The binder covers a patch on a Bet v I/major latex protein from Dillenia turbinata, where a stretch of helix, neighbouring strands and their loops present a mix of charged, polar and aromatic side chains. The binder, an 85-residue minibinder, meets this surface with its third and fourth helices. Everything said here about structure and binding comes from computational prediction, not from measurement.

Target sequence: MGLSGVVETQTEIKSDGDLFHEIFGGKLHQMRHAASEHVQNIELHEGDWGTPGSIILWHYNLGGKYLTAKEVIEFVDEPNKHIGFKVFEGDIMNYYKSFKIDVKVVPQGETNIIKWKIEYEKLNEDVQDPNHYLDFAIVVTKAIESHHLTNA

Starting binder sequence: GVEEILEELFRRLSSGEEIPSEEVREIVDRAREALERYLEEDPEEAERIFYASAKELVHYLSDEDYNYLFRELLEAIEEFRRANQ

Structure prediction before any mutation:
């Protein structure tokens, strides 16, 4: 195992896939409402919501710890409901030299599959593969689903 | 104290009262002063109160007012940490 790698996971949701994609695109600010148990705030640091090149500041809780991250939106592929981000500042960067996250919504009959992927380079060999960040992504995904089903 | 100030804001908002942003900010400023004092007594409890209150209030405040509350109160905690490291 080298310092660079890719990890991915997926989960199924029953809620509207277009609405889910929309949250990670132009309506990311809703995350503090939809996933309030896990995300305390999201701020537009630079640019515009859902626009490549824009910078987002996250305040989140992972494993009982309150953490921050700044990420840039690298791409928004609307036809494929696929959005990519690169983390460049915050707690994640204490462990990784590079850390890219993308999310894709794939329709599957009456439901949708949410696919999460992390491409990374570790700062050193003692750093774990970032599976716990994928686990967090699933937790947030399920919180959003629950919020939509309760408040739709 | 800080908890009482934030609980009262929550009760007013959750009861349906519309509070002008300038009044919300004044309440947040008072809460910050109280939080700064409580941080000297029990920083772990002060932090718990902030995050618990923010989680409740996020559903009742405009995005702008919530951002003000979050930034001001978190800054007080961060300033305390820097001064006491």

Each variant carries one mutation on the current lead, the best design so far, and is compared with it. Mutations are always in the binder. Both chains have an H59 and a Y66, so the chain matters whenever these appear.

## Variant 1: Y51→V

Q: Consider Y51→V, in helix 3, where the tyrosine rests against target Q40 and Y66. Does it raise, lower or preserve predicted binding?

A: It raises it, and this variant becomes the current lead. The valine lies against target N61 and Y66. Binder F50 now reaches target Y66, binder V58 packs against target H33, and binder H59 hydrogen-bonds to target S36, while helix 4 gives up some contact with target R32 and N41. A smaller side chain probably lets helix 3 settle closer.

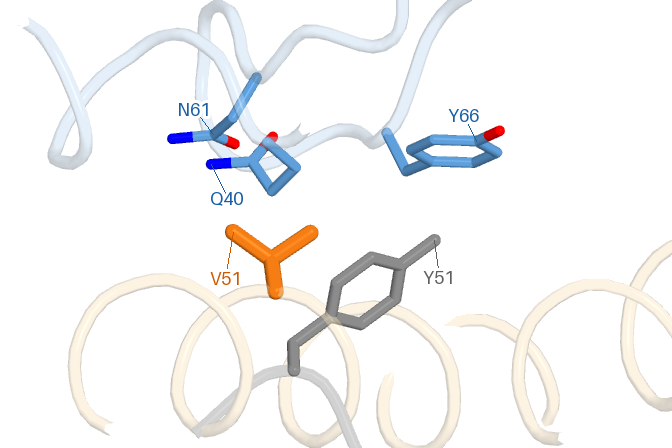
Y51→V beside target Q40, N61 and Y66, with the old side chain in gray, the new one in orange and target residues in blue. Dashes in these pictures mark polar contacts in a single prediction; the discussion ignores those that don't recur across predictions.

## Variant 2: V58→L

Q: Binder V58, in helix 3, sits against R32 and H33 of the target's helix. Does modelled binding survive V58→L intact?

A: No, it weakens sharply. Leucine touches the same two residues, so the contacts alone do not explain the loss. The space may be too tight for a longer side chain.

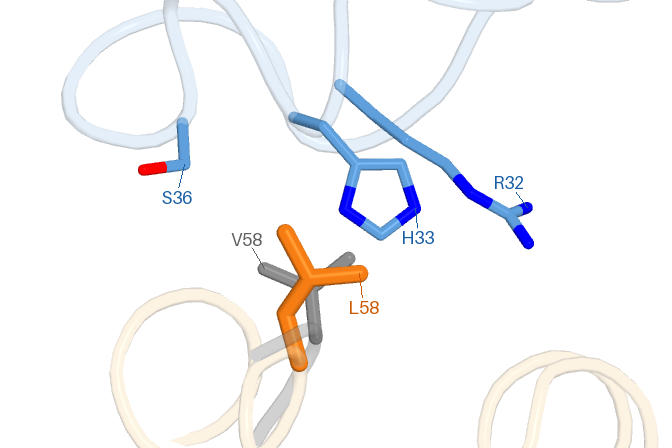
V58→L with target R32, H33 and S36.

## Variant 3: Y66→L

Q: Binder Y66, in helix 4, leans on target R32 and hydrogen-bonds to the backbone of target Q40. Does Y66→L weaken the predicted interaction?

A: Yes, severely, and the model can no longer place the binder reliably. Leucine is hydrophobic but has neither a flat ring to lay against the arginine nor a hydroxyl for the backbone bond. Either loss could be responsible.

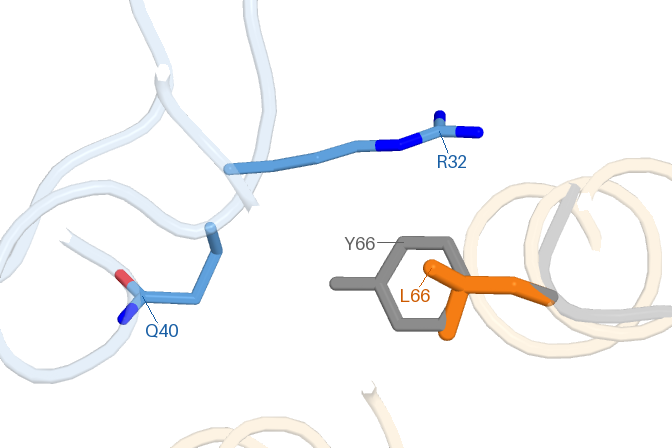
Y66→L laid onto the earlier design's pose, with target R32 and Q40.

## Variant 4: V58→R

Q: Is the V58→R variant, which replaces the valine touching target R32 and H33, predicted to be a stronger binder?

A: No, it is predicted to be far weaker, with no dependable binding arrangement. Arginine would bring both bulk and positive charge next to target R32. Since uncharged leucine also fares badly, size may be trouble enough.

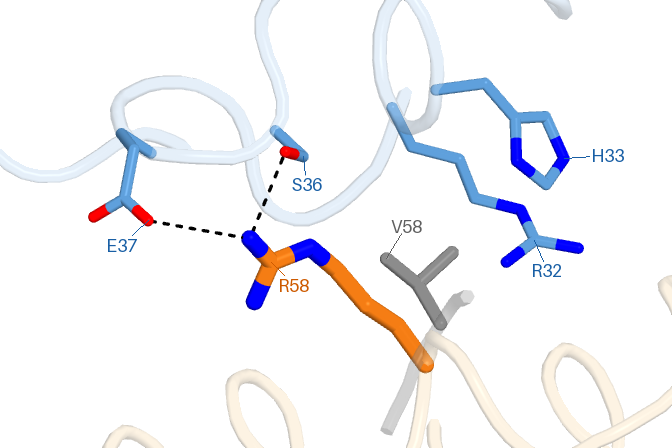
V58→R with target R32, H33, S36 and E37.

## Variant 5: F70→R

Q: Binder F70, in helix 4, covers the target's strand residues Q40, N41 and H59. Does F70→R disrupt the modelled association?

A: Yes, badly, leaving the binder's position uncertain. Although those target residues are polar, their carbon atoms and flat faces can support nonpolar packing. Burying a charge against them is probably costly.

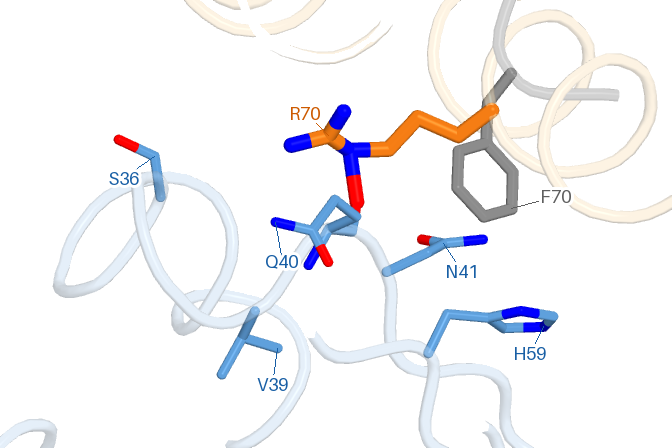
F70→R with target S36, V39, Q40, N41 and H59.

## Variant 6: V51→L

Q: Consider V51→L, at the valine that contacts target N61 and Y66. Is computed binding raised, lowered or preserved?

A: It is lowered. Leucine keeps both contacts and adds target Q40, which the original tyrosine also touched. Both larger residues trail valine, suggesting that a compact fit matters more here than extra reach.

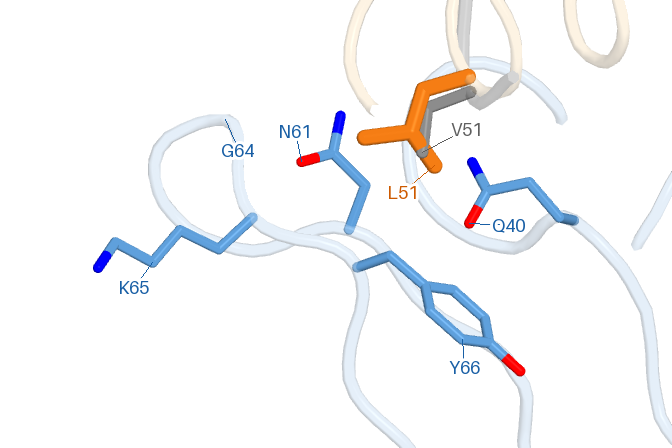
V51→L with target Q40, N61, G64, K65 and Y66.

## Variant 7: F70→M

Q: Does predicted binding survive F70→M, which takes the ring away from target Q40, N41 and H59?

A: Yes, essentially intact, though the current lead keeps its place. Methionine retains target Q40 and N41, while binder L74 picks up target H59. Binder F50 gains target Q40, and binder I77 gains target Y66. A flexible hydrophobic chain, helped by its neighbours, can apparently stand in for the ring.

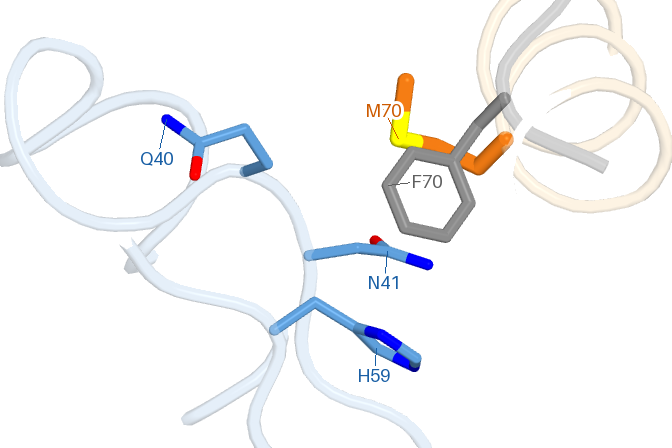
F70→M with target Q40, N41 and H59.

## Variant 8: E47→N

Q: Binder E47, in helix 3, only grazes target Y66. Does E47→N weaken the modelled interaction?

A: Yes, it weakens it. Asparagine makes no consistent contact with the target. So faint an original contact hardly explains the result; glutamate's charge, or its greater tendency to form helix, may contribute.

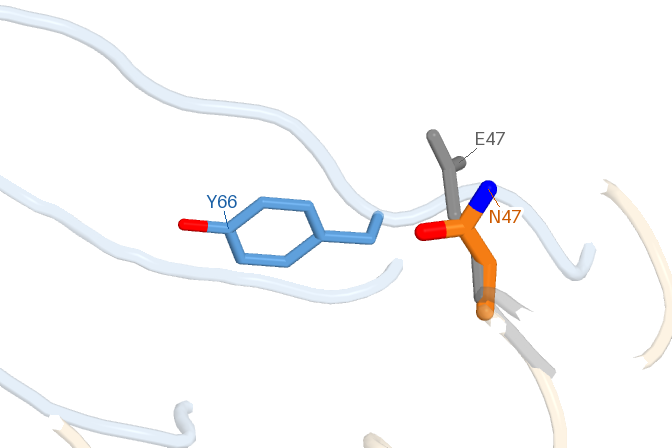
E47→N with target Y66.

## Variant 9: L74→F

Q: Binder L74, in helix 4, nestles against target Y66. Is the L74→F variant expected to be a stronger binder?

A: No, it is expected to be weaker. Phenylalanine keeps target Y66 and reaches target H59 too, so lost contact is not the explanation. The rigid ring may fit less comfortably than leucine.

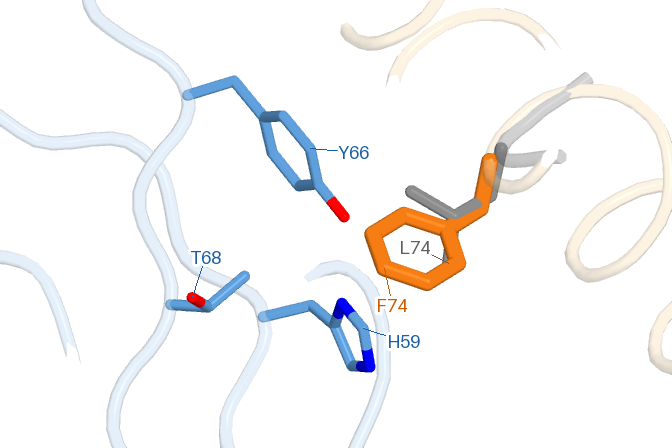
L74→F with target H59, Y66 and T68.

## Variant 10: K55→V

Q: Binder K55, in helix 3, lies along the target's loop residue E37 and forms a salt bridge with it. Does K55→V disrupt the predicted association?

A: Yes, association suffers. Valine still touches target E37, and binder A54 now packs against target Q40, but the salt bridge is gone. Nonpolar contact seems a poor substitute for pairing with this acidic side chain.

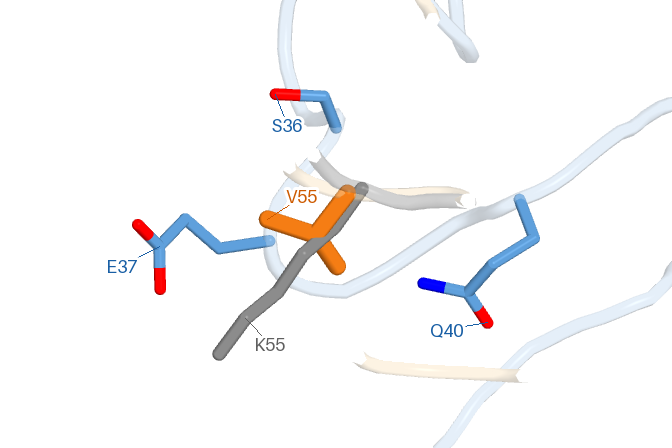
K55→V with target S36, E37 and Q40.

## Variant 11: Y66→Q

Q: Consider Y66→Q, replacing the binder tyrosine that contacts target R32 and bonds to the backbone of target Q40. Does predicted binding rise, fall or hold?

A: It falls steeply, and no trustworthy complex emerges. Glutamine can form hydrogen bonds but is shorter and has no ring. Together with leucine, it suggests that this site needs tyrosine's combination of a broad face and a far-reaching hydroxyl.

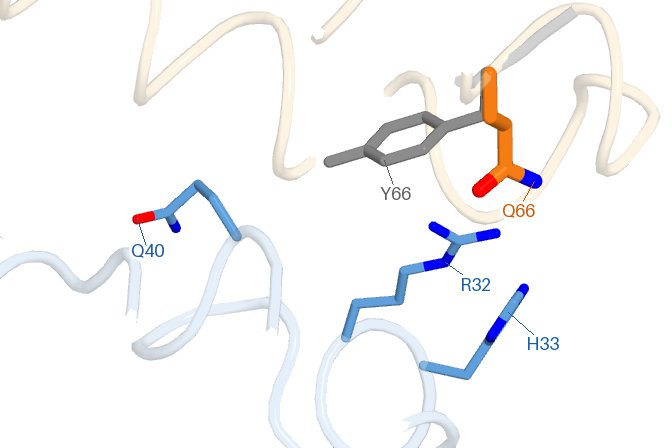
Y66→Q laid onto the earlier design's pose, with target R32, H33 and Q40.

## Variant 12: F70→S

Q: Does computed binding survive F70→S intact, with serine replacing the ring over target Q40, N41 and H59?

A: No, it weakens. Serine just brushes target N41. Binder F50 shifts from target Y66 to Q40, while binder L74 and I77 gain target H59 and Y66, respectively. Methionine draws similar help from these neighbours, but serine probably leaves too much space unfilled.

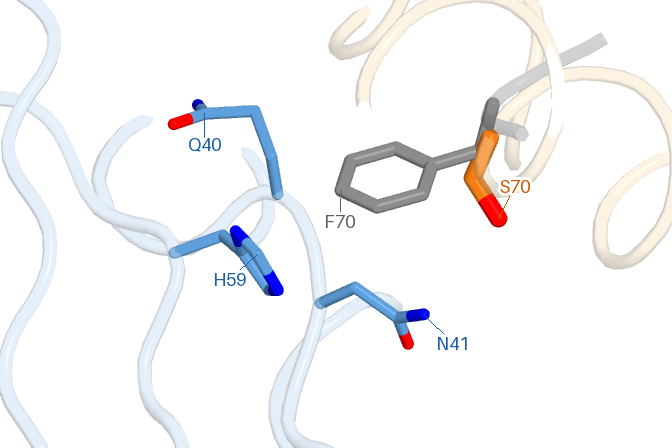
F70→S with target Q40, N41 and H59.

## Variant 13: F70→H

Q: Does F70→H, which changes the kind of ring facing target Q40, N41 and H59, weaken the predicted interaction?

A: Yes, greatly. Histidine touches target Q40 and H59 and even hydrogen-bonds to Q40, but loses target N41. Across this position, methionine is tolerated, serine hurts, and histidine and arginine hurt most. Burying a large polar group appears to cost more than leaving a gap.

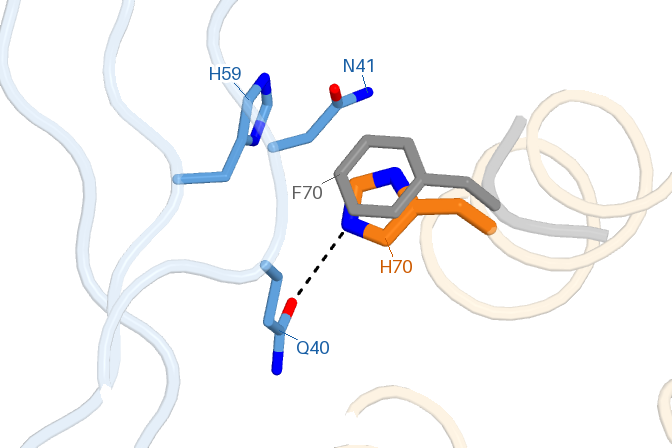
F70→H with target Q40, N41 and H59.

## Variant 14: A54→L

Q: Binder A54, in helix 3, is only just in contact with target Q40. Is the A54→L variant a stronger binder in the model?

A: Yes, it is predicted to be stronger, and it becomes the current lead, carrying V51 and L54. Leucine packs against target Q40, which binder F70 relinquishes. It likely fills room that alanine leaves empty, and it suits a helix well.

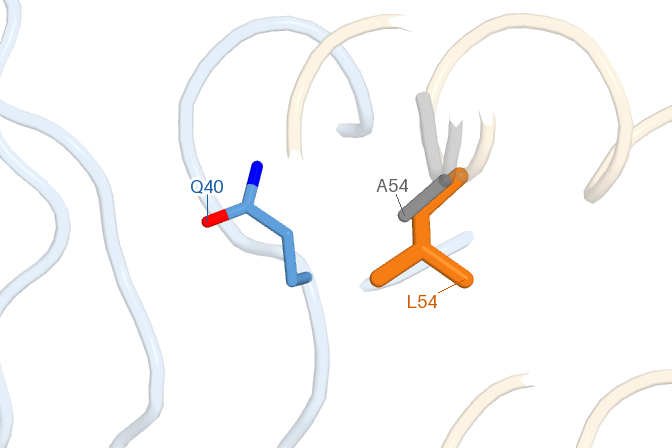
A54→L with target Q40.

## Variant 15: R81→E

Q: Binder R81, in helix 4, has a glancing contact with target Y66. Does R81→E disrupt the computed association?

A: No, association is essentially unaffected, and the current lead is retained. Glutamate has no lasting contact with the target. Tolerance of a charge reversal suggests that this position lies outside the working interface.

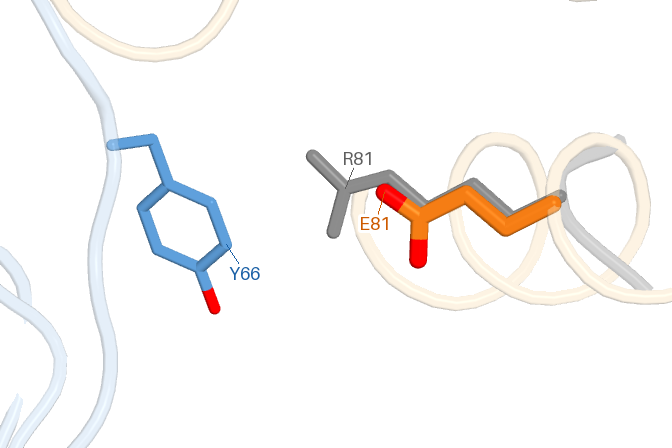
R81→E with target Y66.

## Variant 16: N67→R

Q: Consider N67→R, in helix 4, where the asparagine hydrogen-bonds to target R32. Does it raise, lower or preserve modelled binding?

A: It lowers it drastically, and the model finds no convincing placement for the binder. The mutation exchanges a hydrogen-bond acceptor for a long, positive side chain, which would probably repel and crowd target R32.

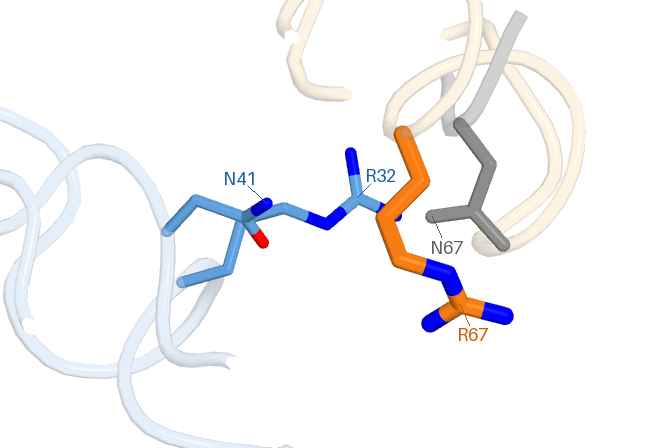
N67→R with target R32 and N41.

## Variant 17: E47→F

Q: In the current lead, binder E47 rests against target Y66. Does predicted binding survive E47→F intact?

A: No, it weakens. Phenylalanine neither stacks on that tyrosine nor holds any other target contact. Both replacements tried here remove a negative charge, so attraction to nearby target K65 might matter, although no salt bridge is seen.

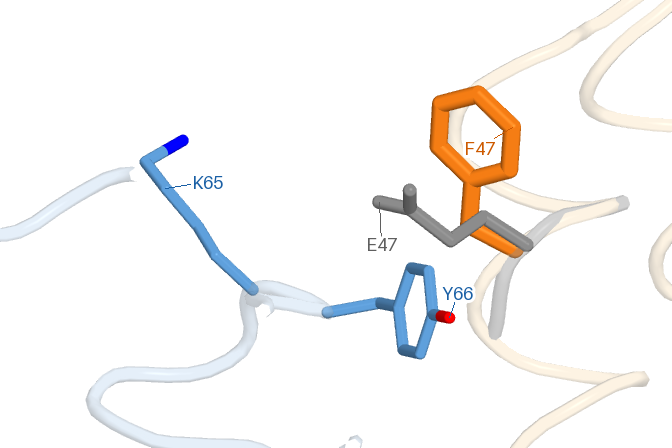
E47→F with target K65 and Y66.

## Variant 18: N67→D

Q: Does N67→D, replacing the asparagine that hydrogen-bonds to target R32, weaken the predicted interaction?

A: No, the modelled interaction tightens, and this variant becomes the current lead. Aspartate forms a salt bridge with target R32, joining the one from binder D63. Binder V51 also trades target Q40 for G64. Adding negative charge with almost no change in shape is the likely benefit, consistent with arginine's poor showing here.

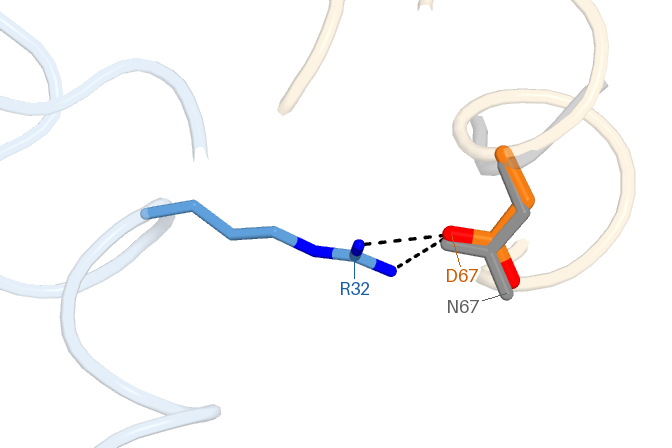
N67→D with target R32.

## The best design

The best design overall carries Y51→V, A54→L and N67→D. It is predicted to bind far better than the starting design, and its interface is modelled with confidence.

Final binder sequence: GVEEILEELFRRLSSGEEIPSEEVREIVDRAREALERYLEEDPEEAERIFVASLKELVHYLSDEDYDYLFRELLEAIEEFRRANQ

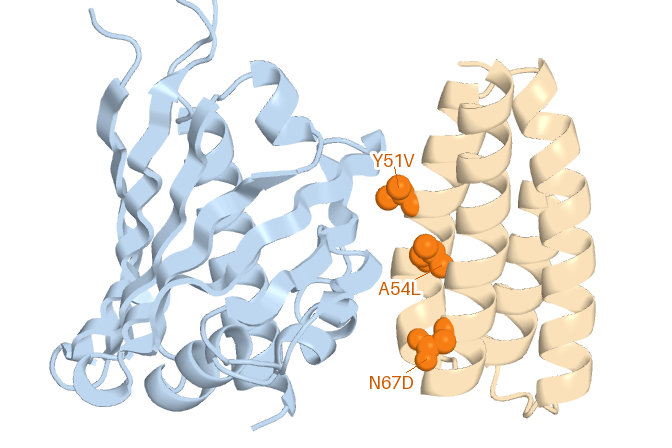
The whole final complex, with the target in pale blue, the binder in pale orange and the side chains that differ from the start as orange spheres.

## What this target wants

The predictions favor a binder that surrounds target R32 with acids at positions 63 and 67, a valine at 58 and a tyrosine at 66, whose hydroxyl can reach the backbone of target Q40. They also favor lysine at 55 to pair with target E37. Binder H59 adds a hydrogen bond to target S36, though neither it nor binder D63 is tested by mutation.

Over the strands, the predictions favor nonpolar side chains of the proper size: a compact valine at binder position 51, leucine at 54 against target Q40, phenylalanine or methionine at 70, and leucine at 74 against target Y66. Binder F50, also untested, shares that tyrosine. Glutamate is preferred at 47 for unclear reasons, while 81 accepts either charge.

The changes predicted to cost most are enlarging binder position 58, replacing the tyrosine at 66, placing positive charge at 67 and putting a large polar residue at 70. Extra bulk at 51 or 74 is also disfavored, even when it touches more of the target.